The starting design is a 76-residue helical minibinder that lays its second and third helices across the strands of its target, a PLAT domain-containing protein from Bacteroidota.

Target sequence: MKTIQILLALSLMMIAQACETEIPETDVDPPTFSIKITGDGFNETFDQDTDFDSFELNLREGSEYTFLISGGDTGGLKRFEVYFAPDHIQMNPNLSGNWVHTSLSTLTDMLYWTGNASSPLTGTLLNGTFVAEGDSVSSPITFYLTDYGGSEGSSNVTSASLNVYSGDHATEIKYF

Starting binder: MSEEEKEREFAELYDRFVRELKKAFEESKTIKELKKKARILILEYLRRISDVMDAEEAEEYLMEQYLYYQEELEKR

The two are predicted to dock like this:
């Protein structure tokens, strides 16, 4: 009984891991992503199907949030980039694997992950925290993902922007 | 999408970005005000351009225009 329970738990943990794959001949399905944001009594997940143009995310200025970002593609994920304004979103990612945090310019930082065409993976994860800085401050967080598009095709692209506003208010989704 | 179509779409989006950035410059009295508006425009247009140009390359073009208007504002 205890041995079976351990095996079942290990199997569930292995199902949650990103899988190595081979790049198929064709792949027309674009990458997927999600971001879970938790903090200040708020807990929501956004993804590529979210209607980002219909709302803004109101954050309590000075609060710390936990994030979990995931990206995926059954044909192999080539690149995952997250662009943000460092003077608004003070990012503290738990960098591991192929994730990198770099400053692109005085206005823009990027978190990025790069796949390996010789050993492609179907997904990646990044967690960490961020602090929403400033009263009445607004900027988007922009997600950009590409796959390999199959060995004979062109990369497919997924992109989205989460509009963020911070100030002296509760953390909430504000629909337009 | 052909390379010609991508170039045409980029030119259209970039022209819109420059027009909106110029408006932000005209409305701003300080660098702080310009930066606040510009970062929104850059990050938003980065998403819009992503279908026709690598996002990292696009950021360079958008940022070049910001630096031009930052310098122009400093001259006033």
């Amino acid at each position: 009984m205890k041995t079976i329970q351990i095996l079942l738990a290990l199997s569930l943990m292995m199902i949650a891991q990103a899988c190595e794959t081979e790049i198929p001949e064709t792949d027309v399905d674009p990458p997927t992503f999600s971001i879970k944001i938790t903090g200040d009594g708020f807990n929501e997940t956004f993804d590529q199907d979210t209607d980002f143009d219909s709302f803004e995310l109101n954050l309590r200025e000075g609060s710390e949030y936990t994030f979990l970002i995931s990206g995926g593609d059954t044909g192999g994920l080539k690149r995952f980039e997250v662009y943000f304004a460092p003077d608004h979103i003070q990012m503290n990612p738990n960098l591991s694997g192929n994730w990198v945090h770099t400053s692109l310019s005085t206005l823009t930082d990027m978190l990025y992950w790069t796949g390996n065409a010789s050993s492609p993976l179907t997904g990646t994860l990044l967690n960490g925290t961020f602090v929403a800085e400033g009263d009445s401050v607004s900027s988007p967080i922009t997600f950009y993902l590409t796959d390999y598009g199959g060995s004979e095709g062109s990369s497919n692209v997924t992109s989205a922007s989460l509009n963020v506003y911070s100030g002296d208010h509760a953390t909430e989704i504000k629909y337009f | 999408m052909s390379e010609e179509e991508k170039e045409r779409e980029f030119a259209e989006l970039y022209d819109r970005f420059v027009r909106e950035l110029k408006k932000a410059f005209e409305e701003s009295k300080t660098i702080k005000e310009l930066k606040k508006k510009a970062r929104i425009l850059i990050l938003e247009y980065l998403r819009r351009i992503s279908d026709v140009m690598d996002a990292e390359e696009a950021e360079e073009y958008l940022m070049e225009q910001y630096l031009y208007y930052q310098e122009e504002l400093e001259k006033r």

All structures and binding effects described here are computed, so however reasonable they look, they are predictions and not measurements.

Helix 2 covers the middle of the site. Its L43 and L46 rest on the target's Y83, with L43 also reaching F84 and P140, while its R39 forms a salt bridge with the target's D87. Helix 3 runs along the target segment from L104 to T108, meeting it with E56, E59, M63 and Y66. Each mutant is made from, and compared with, the best design so far, which I call the parent.

The first mutant is E59->Q. The binder's glutamate lies against the target's L104 and T108 and hydrogen-bonds to S105 and T108. The predicted effect is negative, and the parent stays. The mutant has no reliable placement on the target, but a neutral amide is plausibly a poorer partner than a carboxylate for those hydroxyl-bearing residues.

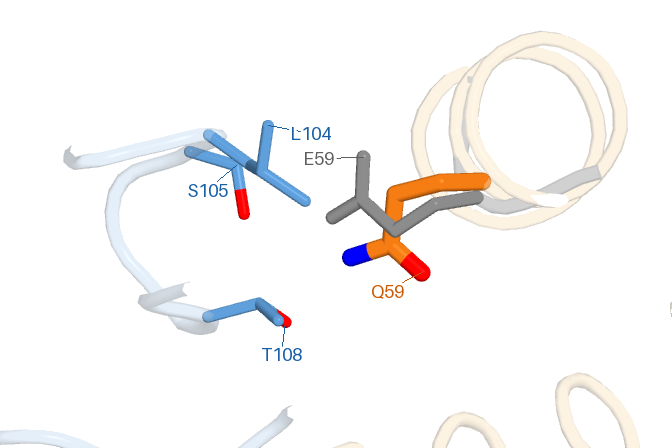
E59->Q laid onto the parent's pose, with the old side chain in gray, the new one in orange, and target residues L104, S105 and T108 in blue. Here and below, any dashes link polar atoms that lie close in one sampled model; the text counts only contacts that most of the models share.

E59->L puts a hydrocarbon in place of the same hydrogen-bonding glutamate. The modelled interaction gets weaker. Leucine still touches the target's L104 and T108 and adds Y83, but the hydrogen bonds disappear and the binder's E56 leaves L104. Nonpolar packing apparently cannot make up for the carboxylate.

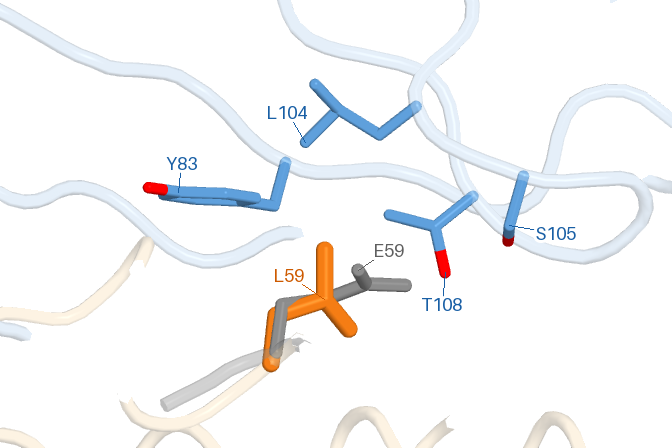
E59->L with target residues Y83, L104, S105 and T108.

On helix 2, K36->N shortens a lysine that hydrogen-bonds to the backbone of the target's S136. This is a predicted gain, and the mutant becomes the parent. Asparagine bonds to the backbone of both S136 and S138 and sits against V137 and S138. A short amide that can donate and accept hydrogen bonds probably suits this exposed main chain. Elsewhere, the binder's K32 and D51 gain hydrogen bonds to the target's D135 backbone and Y144, respectively, while I40, L43 and R47 give up some contact.

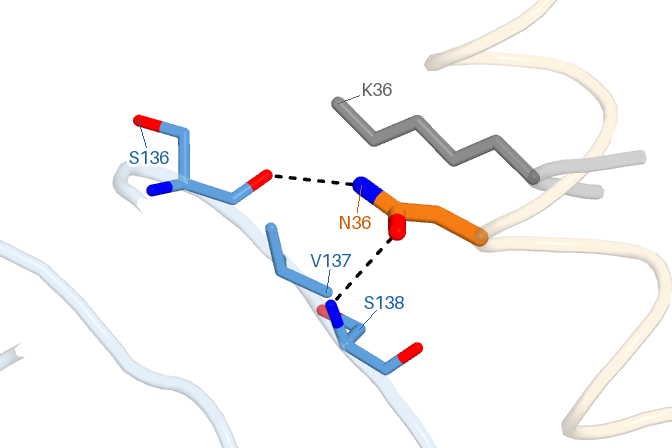
K36->N with target residues S136, V137 and S138.

N36->V exchanges that backbone-bonding amide for a branched, nonpolar side chain. The result is a large predicted loss, and the binder finds no convincing position. Valine's side chain cannot make the hydrogen bonds, which may be what the target's main chain needs here.

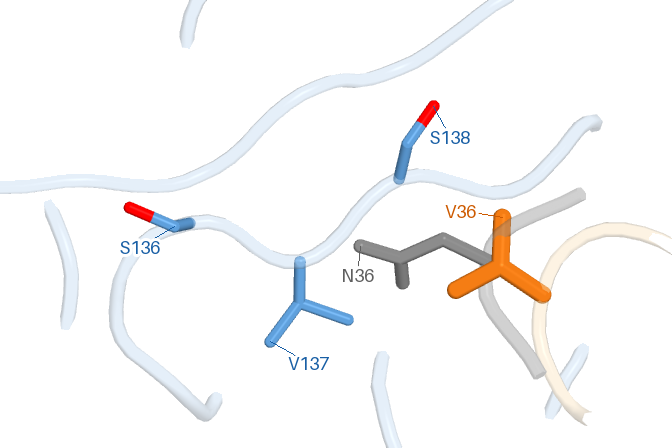
N36->V beside target residues S136, V137 and S138.

I42->E places an acid where the binder's isoleucine only grazes the target's L107. This mutant is expected to be a weaker binder. E42 does hydrogen-bond to the target's S105 and T108 and lean on L107, but the binder's N36, L46 and R47 lose their packing on V137, Y83 and S159, respectively. Since E59 already serves S105 and T108, a second carboxylate may crowd like charges together and shift the helix. Added hydrogen bonds need not improve an interface.

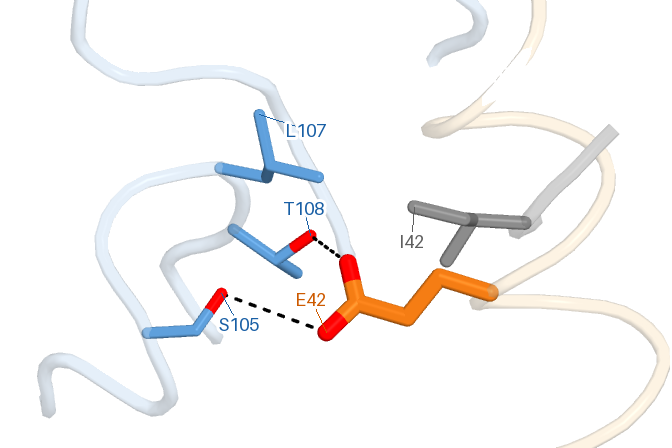
I42->E with target residues S105, L107 and T108.

R39->K changes the shape of a positive side chain. In the parent, the arginine pairs with the target's D87, lies against A85 and S139, and hydrogen-bonds to the S138 backbone. The modelled interaction gets much weaker, with no dependable complex to inspect. Charge alone seems insufficient, probably because lysine's amine cannot span several partners as the flat guanidinium group does.

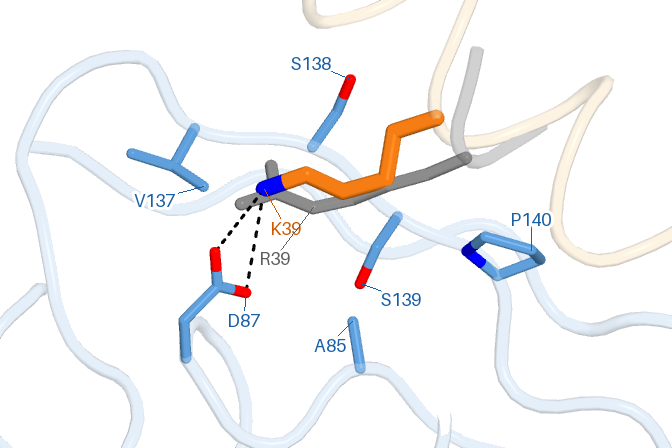
R39->K with target residues A85, D87 and V137 to P140.

N36->F brings an aromatic ring to the binder position that bonds to the target's S136 and S138 backbone. The predicted effect is strongly negative. The placement is uncertain, but phenylalanine and valine differ greatly in size and fare alike, which points to their shared lack of a polar group.

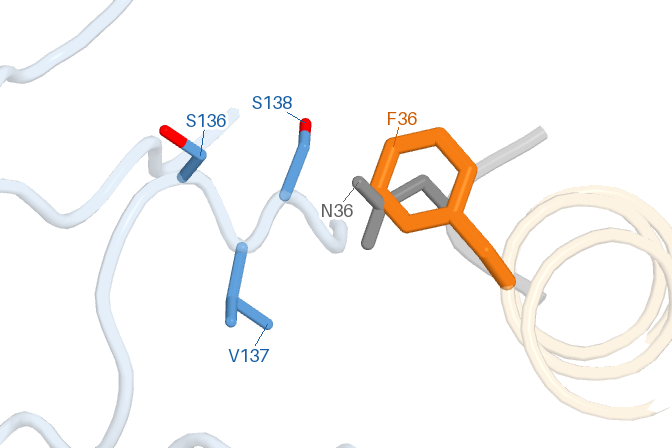
N36->F next to target residues S136, V137 and S138.

The double mutant D51->E/E59->R lengthens the loop aspartate that hydrogen-bonds to the target's Y144 and reverses the charge facing S105 and T108. It is expected to bind much more weakly, and no trustworthy arrangement emerges. Losing the E59 carboxylate would fit the earlier results, though the two replacements cannot be separated.

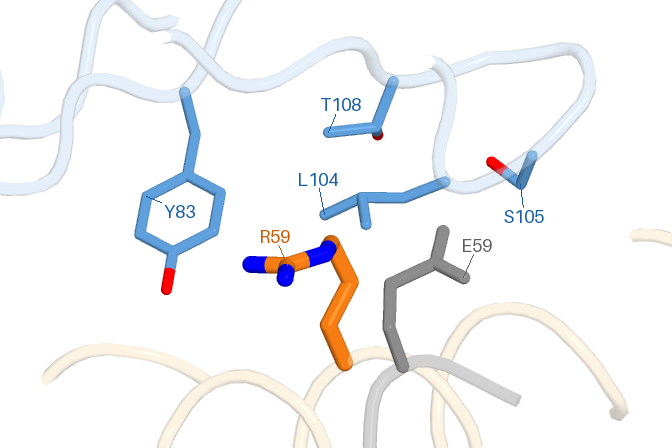
The E59->R replacement with target residues Y83, L104, S105 and T108.

I42->Y/R47->Y puts two tyrosines on helix 2, where the isoleucine brushes the target's L107 and the arginine rests on S159. A large predicted loss follows. The rings may be too bulky for the helix to seat, but without a well-defined complex or the single mutants, neither can be blamed.

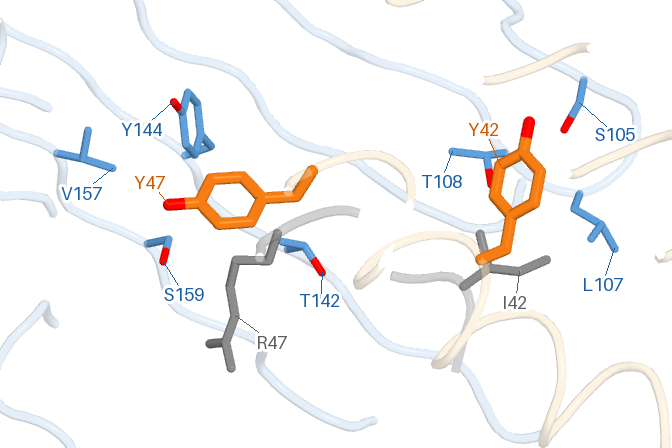
I42->Y/R47->Y with target residues including L107, T108, Y144 and S159.

R39->Y substitutes a neutral aromatic side chain for the arginine that links the target's D87 and S138. Modelled binding is far weaker, and the binder cannot be placed with confidence. Tyrosine offers a flat surface and a hydroxyl, but presumably cannot reproduce arginine's combination of charge and hydrogen-bond geometry.

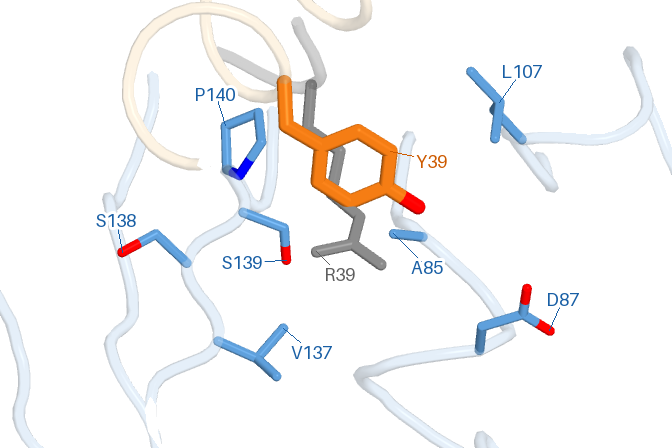
R39->Y with target residues A85, D87, L107 and V137 to P140.

E44->I replaces a helix 2 glutamate that makes no lasting contact with the target. The predicted effect is strongly positive, so I44 joins N36 in the new parent. The isoleucine has no consistent target contact either. Elsewhere, the binder's R47 moves from the target's S159 to Y83, E59 adds packing on S105, and D51 loses its hydrogen bond to Y144. These shifts do not explain so large a change; an indirect effect on the binder's own packing or charge is possible.

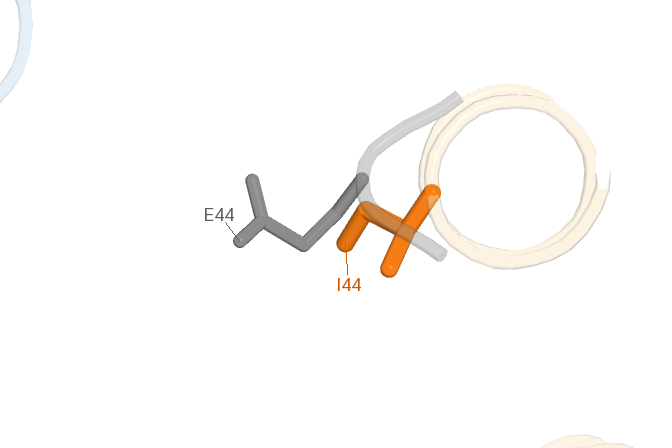
E44->I, with no target residue close enough to be drawn.

I40->S puts a small polar residue where the binder's isoleucine lightly touches the target's P140. The modelled interaction gets much weaker, and the binder has no clear docking position. So light a contact hardly accounts for this. Isoleucine may shield the edge of the nonpolar patch, or serine may make the helix less stable.

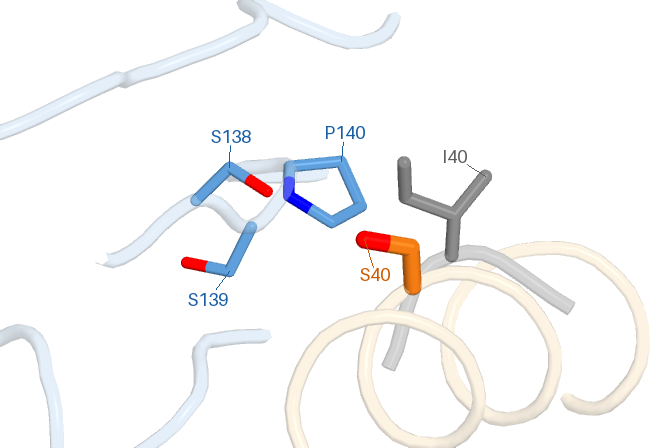
I40->S with target residues S138, S139 and P140.

A55->P falls at the start of helix 3, where the parent's alanine has no persistent contact with the target. Predicted binding is essentially unchanged, and the parent keeps its alanine. Proline also stays largely clear of the target. It is often tolerated in a helix's first turn, where its missing backbone NH is not needed.

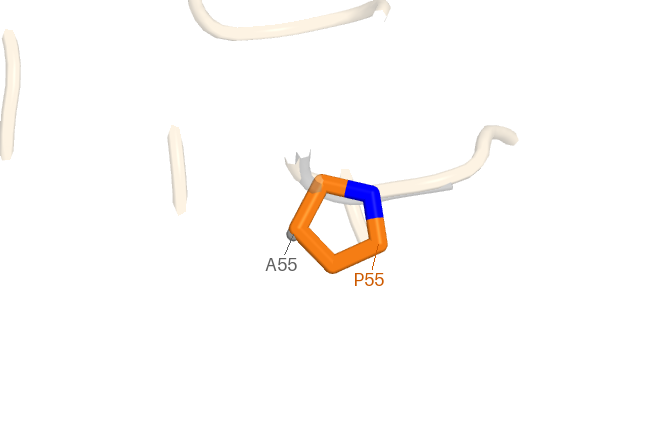
A55->P, with no target residue within drawing range.

R39->E/E59->D reverses the charge opposite the target's D87 and shortens the acid that bonds to S105 and T108. The predicted loss is large. E39 finds a hydrogen bond to the target's H88 and touches L107, but sits close to the like charge of D87. D59 keeps L104 and its bond to S105 but no longer reaches T108, and the binder's K32 and N36 lose their backbone bonds to D135 and S136. Repulsion and shorter reach could both contribute.

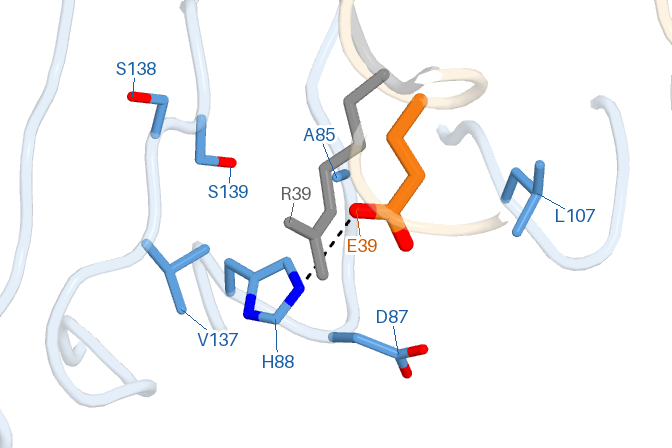
The R39->E replacement of the double mutant, with target residues including D87, H88, L107 and S138.

R39->E alone changes the partner of the target's D87 while leaving E59 in place. It is expected to be a far weaker binder than the parent. No reliable complex is obtained, but the reversal is evidently enough for a large predicted loss without D59. Given the lysine and tyrosine results, the missing guanidinium probably matters as well as any repulsion.

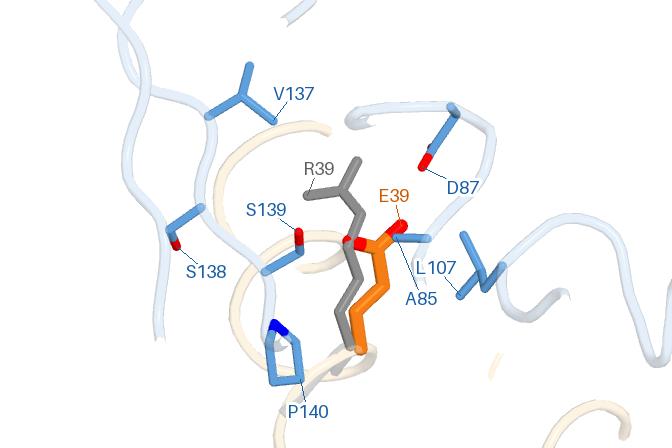
R39->E laid onto the parent's pose, with target residues A85, D87, L107 and V137 to P140.

R47->M/D51->P removes two charges around the end of helix 2. The arginine lies against the target's Y83 and Y144 and hydrogen-bonds to Y144, which the loop aspartate now only skims. The modelled interaction gets stronger, and both replacements are kept. M47 lies across the target's T142, S159 and A160, and P51 rests on Y144. The binder's I42 gains contact with T108 and L43 with F84 and A85, while K32 and N36 release their backbone bonds to D135 and S136. Flexible methionine may suit this uncharged strand surface, and proline may both stiffen the loop and complement the aromatic ring, but neither is tested alone.

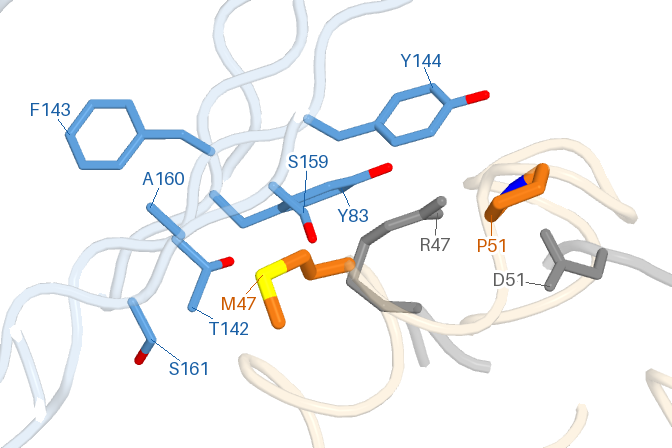
R47->M/D51->P with target residues including Y83, T142, Y144, S159 and A160.

The best design overall carries K36->N/E44->I/R47->M/D51->P. Its interface is confidently modelled, and it is expected to be a much stronger binder than the starting design.

Final binder: MSEEEKEREFAELYDRFVRELKKAFEESKTIKELKNKARILILIYLMRISPVMDAEEAEEYLMEQYLYYQEELEKR

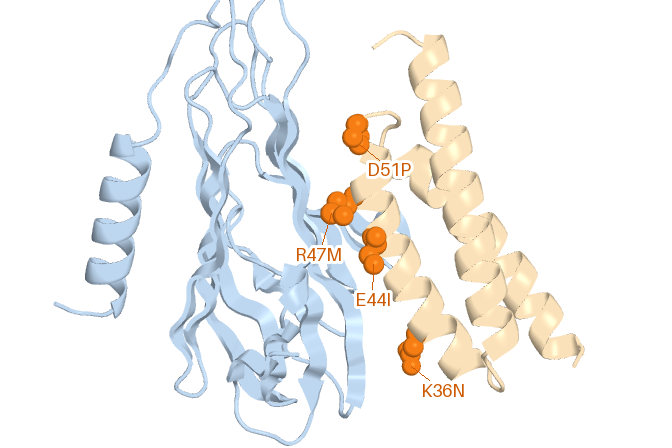
The whole final complex, with the target in pale blue, the binder in pale orange, and side chains that differ from the start as orange spheres.

The predictions favor a nonpolar center flanked by specific polar anchors. The binder's L43 and L46 cover the patch around the target's Y83, with I40 and I42 alongside, while M63 and Y66 cover L107. Position 39 is best as arginine, joining the target's D87 to the S138 backbone, and position 59 as glutamate, reaching both S105 and T108. Toward the target's T142, Y144 and S159, methionine at 47 and proline at 51 are favored as a pair. Asparagine is the preferred residue tried at 36, although its contacts fade in the final complex, and isoleucine at 44 is strongly favored despite having no steady partner on the target.

The predictions argue against lysine, tyrosine or glutamate at 39, giving up the carboxylate at 59, nonpolar side chains at 36, serine at 40, an acid at 42, and tyrosines at 42 and 47 together.